Designing a minibinder against a bacterial thioesterase

The target was a bacterial thioesterase, or possibly one domain of it, and the binder was a 70-residue miniprotein.

Target sequence: MTLTFIEPVHTFQVDFAGVVSNIVYVQWMEIGRTKLLEAVGLPVATMLEQGLVPVLVHTEIDYRRPYRLGEAAHIELWISELRNTSAQIDFRFSGPDGTLRATGRQVGLFVSYPDLHPHRLTAEQRARFEAYVHQP

Starting binder sequence: MDELERVYEEALRAIREAFPDVQLVAEEHAADEDDAYFWAKFEKDDLIILLYVEKDKRTGRIRVYFRIFQ

Backbone model:
């Protein structure tokens, strides 16, 4: 499965040229990862209650065509690689017609809190995430 | 010494050289059929450094990640 959502461009997200600034894409990816955790039944609040946190360790973004004020970002994400304690998440940013605007890739670790020790996903948790895993 | 362990040992040395006062407080090595990793946590006062070195056994690719909290 692929998770999809739409984010409008707000006036505080654009630079002097009316173009969405690069930091906004990082914020959109954070929103996407939060929505993915909710979709698999592990919203951040539930993870915290269980002493589990996701830690972001890698981000890549390719900017191909900008967004401008008055547009909305159509955002897709999926898991491109799932490991026992980490996940690689890919992002596609498109316009309303599906035209590519940017791509992103992030790697997160699952760690216990507060000791930050790697936490292996249970078989049930893996199965929930596997629904969003894409084969290469 | 295998390549994953060699890369991990090099990463440990690099962290100790860059942050000579940090203490290694925990580490772990785990592996299964598909992947393997080394993990380490360093601490000094409010500073925490996580090191994560993983190998994808399918491709042989080794990746090094670290994260600093303060």
């Amino acid at each position: 499965m692929t998770l999809t959502f739409i984010e409008p461009v707000h006036t505080f997200q654009v630079d002097f040229a009316g173009v969405v600034s690069n930091i906004v894409y990082v914020q959109w990816m954070e929103i996407g990862r939060t929505k993915l955790l909710e979709a698999v039944g592990l919203p951040v609040a539930t993870m915290l209650e269980q002493g589990l946190v996701p830690v972001l360790v890698h981000t890549e973004i390719d900017y191909r065509r900008p967004y401008r004020l008055g547009e909305a970002a159509h955002i897709e994400l999926w898991i491109s690689e799932l490991r026992n304690t980490s996940a690689q998440i890919d992002f596609r940013f498109s316009g309303p017609d599906g035209t590519l605007r940017a791509t992103g890739r992030q790697v997160g670790l699952f760690v216990s809190y507060p000791d930050l020790h790697p936490h292996r996903l249970t078989a049930e948790q893996r199965a929930r995430f596997e629904a969003y895993v894409h084969q290469p | 010494m295998d390549e994953l362990e060699r890369v991990y040992e090099e990463a440990l040395r690099a962290i100790r050289e860059a942050f000579p006062d940090v203490q290694l407080v925990a580490e772990e090595h785990a592996a299964d059929e598909d992947d393997a990793y080394f993990w380490a946590k360093f601490e000094k006062d409010d500073l925490i450094i996580l090191l994560y070195v993983e190998k994808d056994k399918r491709t042989g690719r080794i990746r090094v990640y670290f994260r600093i909290f303060q």

The site on the target comprised strand residues V55 to H58, E81, S86, Q88, V107 and L109, together with loop residues R83 to T85, D115 to P118, and R120. The binder faced it with four strands. All structures and binding effects described here were computed predictions, not measurements. Every substitution was made in the binder, and each trial was built on and compared with the best design so far, called the template.

Trial 1. E28Y left computed binding about level. On the first strand, the glutamate had hydrogen-bonded to target H117, whereas the tyrosine rested against it. One kind of contact apparently made up for the other, and the template stayed unchanged.

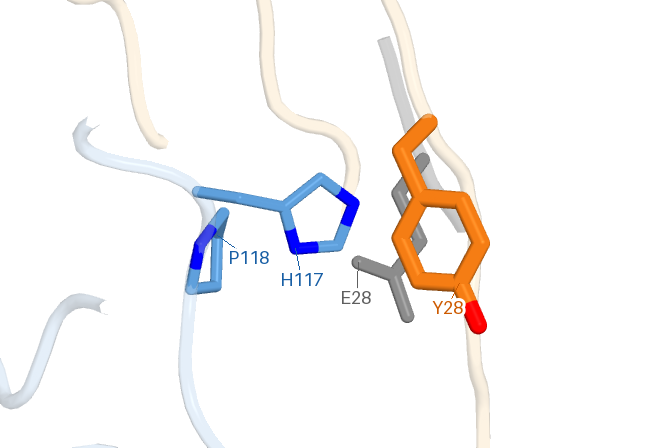
E28Y beside target H117 and P118, with the old side chain in gray, the new one in orange and target residues in blue. Dashes in these pictures mark polar contacts in a single prediction; only those that persist from model to model count as bonds in the text.

Trial 2. W39F made no real difference to the prediction and was not kept. Both rings lay against target H117 and P118 from the second strand, suggesting that the extra bulk of tryptophan was unnecessary.

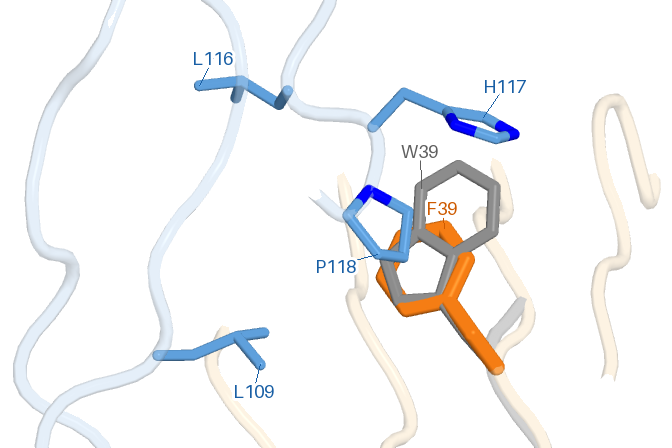
W39F with target L109, L116, H117 and P118.

Trial 3. Y65F came out ahead in the prediction and entered the template. This fourth-strand ring touched target V57, H58 and V107 both before and after, while binder R63 gained a hydrogen bond to target Q88. A patch flanked by valines may have preferred a ring without a hydroxyl, which is costly to bury unpaired.

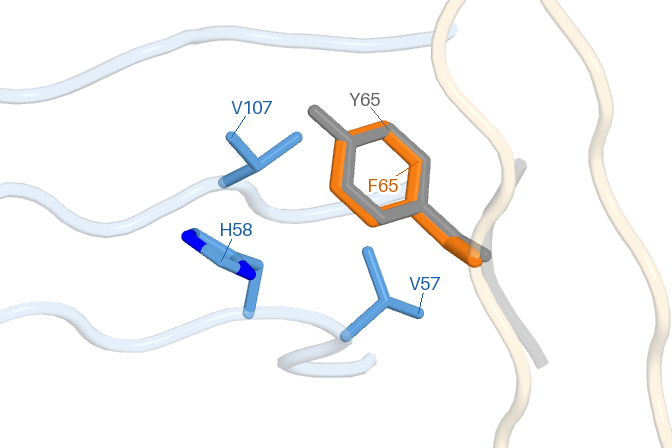
Y65F with target V57, H58 and V107.

Trial 4. With D35E, computed binding went up, and the substitution was kept. The second-strand aspartate had formed a salt bridge with target R83 and a hydrogen bond with target N84. Glutamate gave up the bridge but lay along both residues and bonded to the N84 backbone, so its longer reach may have fitted this loop better. A close approach between the negative charges of binder D56 and target E81 also disappeared.

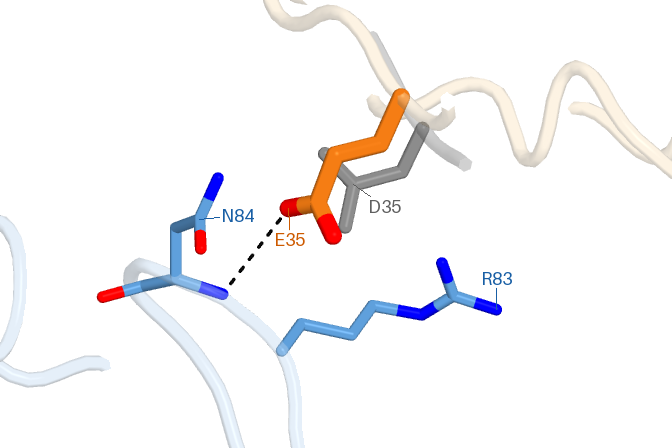
D35E with target R83 and N84.

Trial 5. W39F and F66V together came out ahead in the prediction, and both were carried forward. Position 39 kept its contacts with target H117 and P118 but lost one with L116. Position 66, on the fourth strand, only grazed target V57 with either side chain. These contacts did not explain the gain, and W39F alone had been neutral on an earlier template.

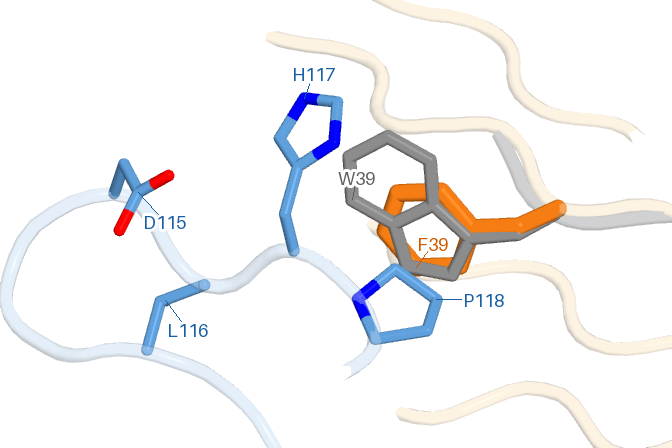
W39F with target D115, L116, H117 and P118.

Trial 6. After K55E, computed binding held steady, and the template was retained. The third-strand lysine had no lasting contact with the target, and the glutamate merely brushed target R83. The charge here seemed to matter little.

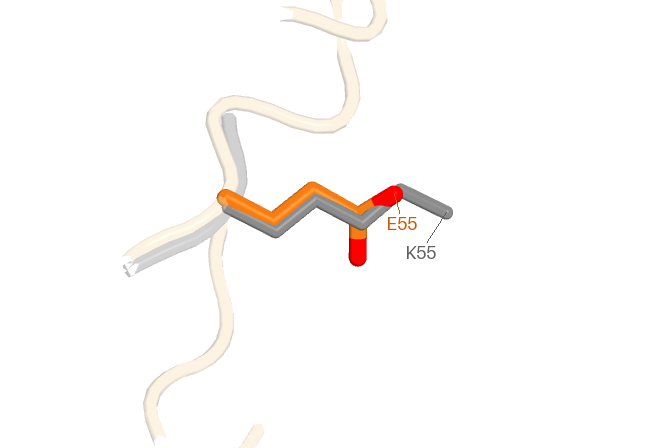
K55E, with no target residue near enough to be drawn.

Trial 7. E54W fell far behind in the prediction and was discarded. The third-strand glutamate, although near the like-charged target E81, had made a salt bridge with target R83 and a hydrogen bond with target S86. The variant could not be placed reliably on the target. A large, uncharged ring was probably a poor match for this polar spot.

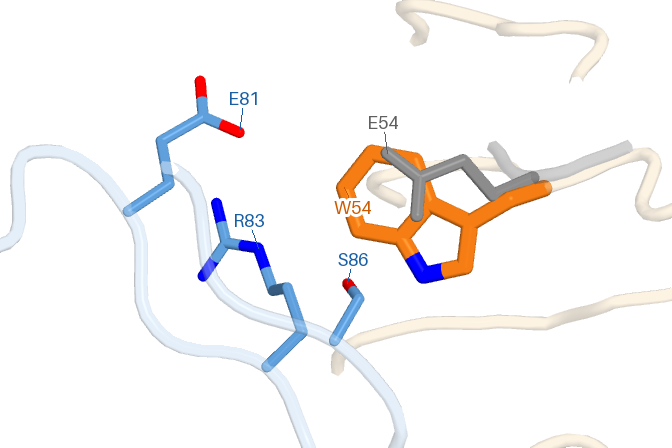
E54W with target E81, R83 and S86.

Trial 8. F69Y sent computed binding down and was not adopted. Near the end of the fourth strand, phenylalanine had sat against target V55, while tyrosine only skimmed V55 and L116. Binder contacts around target R83 also shifted. As at position 65, a hydroxyl seemed unwelcome among nonpolar neighbors.

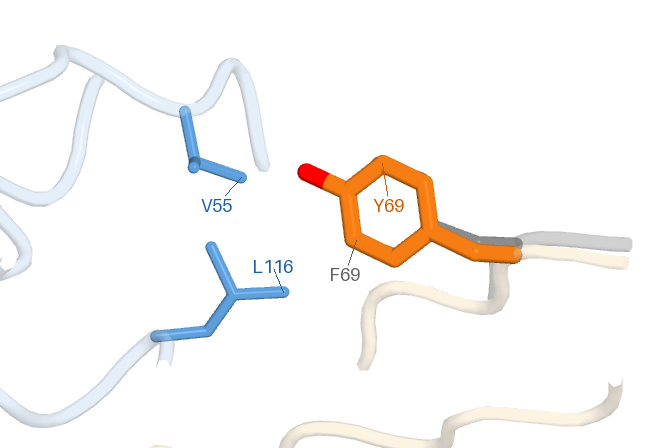
F69Y with target V55 and L116.

Trial 9. Combining L4F, K55E and R67K raised computed binding, and all three joined the template. On the fourth strand, K67 preserved the arginine's hydrogen bond to the backbone of target L56 and added contact with target V55. Binder E55 bonded to target R83 through its own backbone, while position 4, in the helix, made no steady target contact either way. K55E alone had been neutral, but the individual contributions could not be resolved.

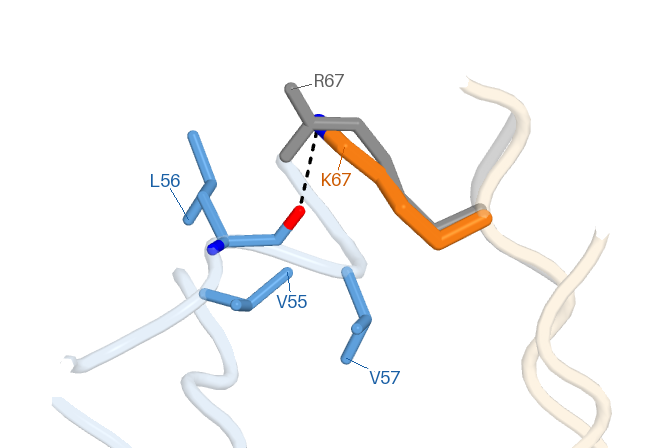
R67K with target V55, L56 and V57.

Trial 10. E28Y paired with V64P came out ahead in the prediction, giving a new template. Where E28 had only grazed target P118, Y28 lay against target H117 and P118 and hydrogen-bonded to H117. Binder K41 also engaged H117, and binder F39 reached target L109, although binder D32 lost its salt bridge to target R120. Position 64, on the fourth strand, had no steady target contact before or after. Closer packing around the histidine may have helped, but E28Y alone had earlier been neutral, so neither substitution could take the credit.

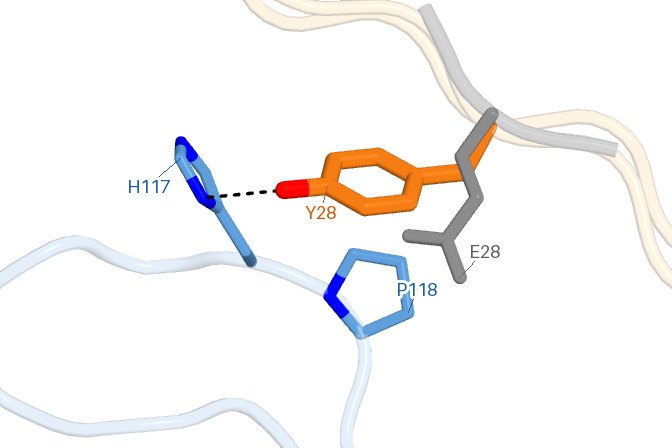
E28Y with target H117 and P118.

Trial 11. With E35R and L50E, computed binding dropped sharply, and the pair was rejected. Binder E35 had held target R83 and N84, and binder L50, on the third strand, had touched target L116. No dependable binding position emerged for the variant. Either change could have been responsible, since one put a positive charge near an arginine and the other a negative charge against a leucine.

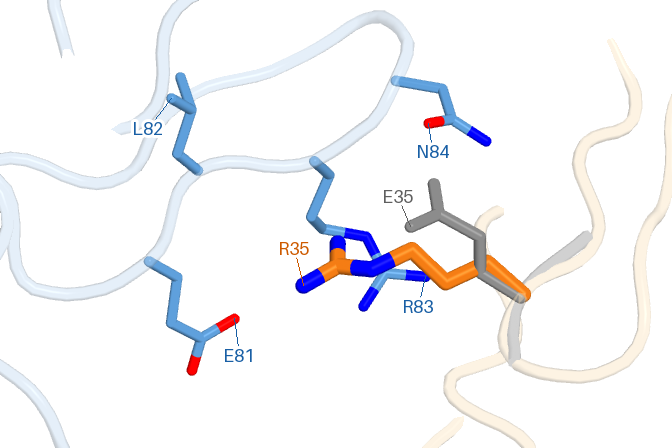
E35R, laid onto the earlier design's pose, with target E81, L82, R83 and N84.

Trial 12. Y52Q with R63E came out far behind in the prediction and was set aside. On the third strand, glutamine kept the tyrosine's hydrogen bond to target T85 and its contact with L109, but lost both bonding and packing with S86. On the fourth, R63 had formed a salt bridge with target E81 and a hydrogen bond with Q88, whereas E63 paired with target R83. Binder D56 lost its own bridge to that arginine, so the new pairing may only have displaced an existing one.

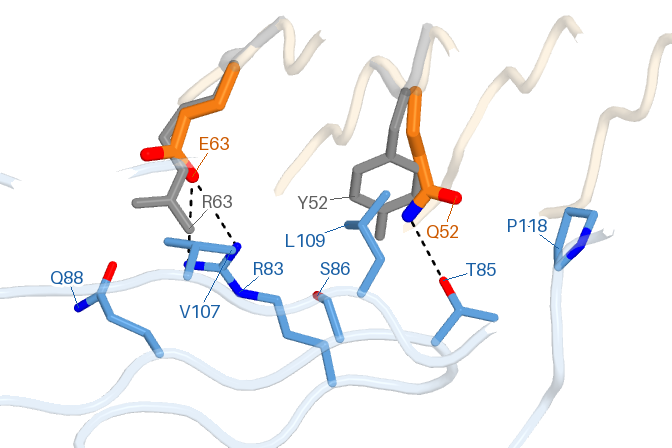
Y52Q and R63E with target R83, T85, S86, Q88, V107, L109 and P118.

Trial 13. E54A and F65L brought computed binding down steeply, so neither was kept. The variant had no trustworthy placement on the target. Alanine could not supply the glutamate's bonds to target R83 and S86, and leucine lacked the flat ring that had covered target V57, H58 and V107. Either loss might have been decisive.

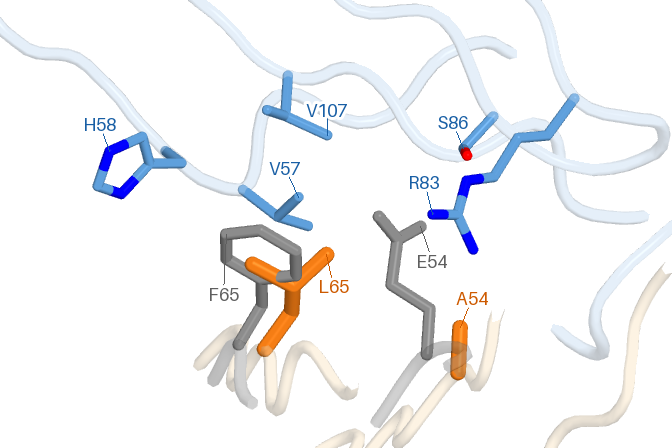
F65L and E54A with target V57, H58, R83, S86 and V107.

Trial 14. Y28N plus Y37T finished far behind the template in the prediction and went no further. N28 had no steady hold on target H117 or P118. On the second strand, Y37 had lain against target T85 and P118, but threonine scarcely reached T85. Binder K41 also let go of target H117, and binder F39 of target L109. Removing both rings probably left too little surface against the loops.

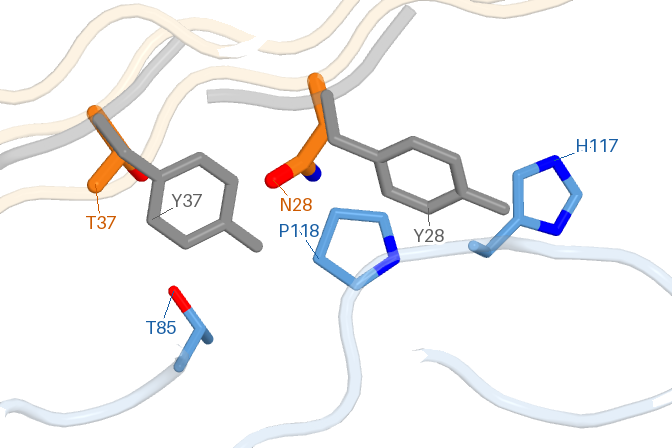
Y28N and Y37T with target T85, H117 and P118.

Trial 15. Under K41S and D56W, computed binding fell a long way, and the template stood. The second-strand lysine had hydrogen-bonded to target H117 and the backbone of target D115, apparently beyond the reach of serine. On the third strand, W56 still touched target R83 but could not form the aspartate's salt bridge. Binder A26, Y28 and E35 also lost interactions, so both ends of the site were disturbed.

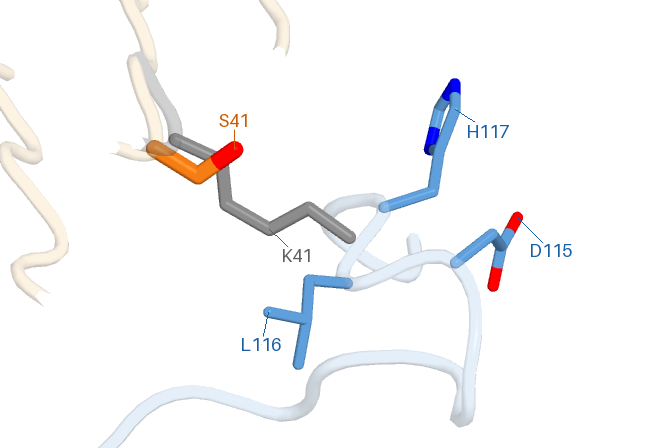
K41S with target D115, L116 and H117.

Trial 16. Y28E with E55L came out about even in the prediction and was not carried forward. E28 only brushed target H117 and P118, while L55 made a backbone hydrogen bond to target R83. Binder F39 and K41 lost the same contacts as in trial 14, and binder D32 regained its bridge to target R120. Y28 therefore seemed replaceable, which cast suspicion on Y37T in that earlier trial without proving it responsible.

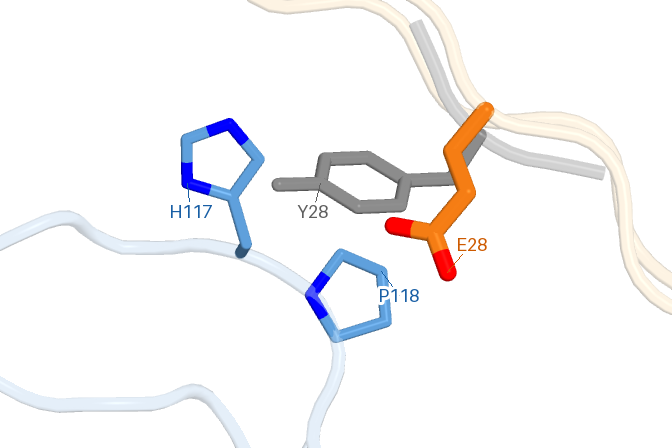
Y28E with target H117 and P118.

Trial 17. A26R, E35D and E55Q together lowered computed binding and were not retained. On the first strand, R26 touched target H117 as alanine had. Binder D35 added a salt bridge to target R83 while still bonding to N84, Q55 bonded to R83 through its backbone, and binder D32 paired with target R120. These added contacts did not explain the decline, although it agreed with the preference for glutamate at position 35 in trial 4.

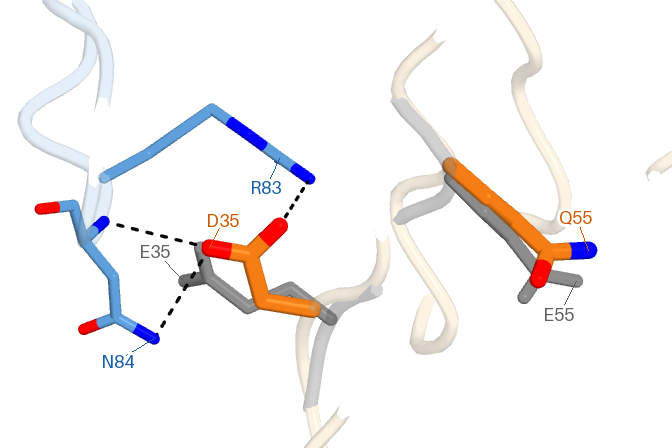
E35D and E55Q with target R83 and N84.

The best design overall came from trial 10 and carried L4F, E28Y, D35E, W39F, K55E, V64P, Y65F, F66V and R67K. It came out far ahead of the starting binder in the prediction, with a confidently modelled interface.

Final binder sequence: MDEFERVYEEALRAIREAFPDVQLVAEYHAADEDEAYFFAKFEKDDLIILLYVEEDKRTGRIRPFVKIFQ

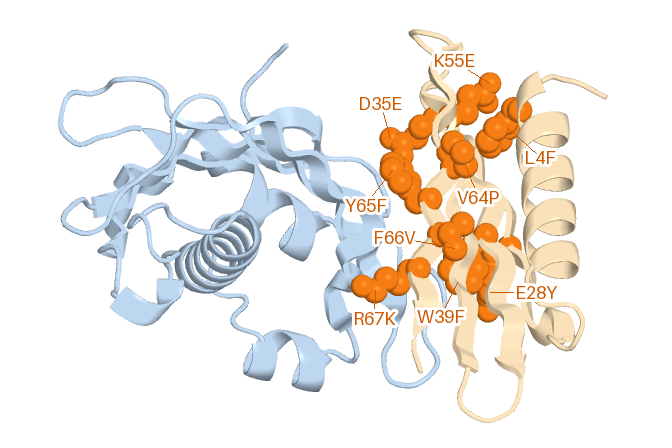
The whole final complex, with the target in pale blue, the binder in pale orange and side chains that differ from the start as orange spheres.

Against the target's nonpolar strand residues, the predictions favored phenylalanine over tyrosine at binder positions 65 and 69. Around target R83, N84 and S86, they favored glutamate at binder positions 35 and 54. Support for the other interface positions came from combined substitutions and was less certain. It pointed to rings at 37 and 52 beside target T85, a nonpolar side chain at 50 against L116, and long hydrogen-bond donors at 41 and 67 reaching the target backbone. It also suggested an acid at 56 for target R83 and a base at 63 for target E81. Position 39 accepted either aromatic tried, and position 55 tolerated varied side chains.

The predictions argued against placing hydroxyls or charges on the nonpolar patches, shortening the side chains that reached the loops, or swapping the acids near target R83 for bulky rings. An extra salt bridge was not in itself a sign of better computed binding.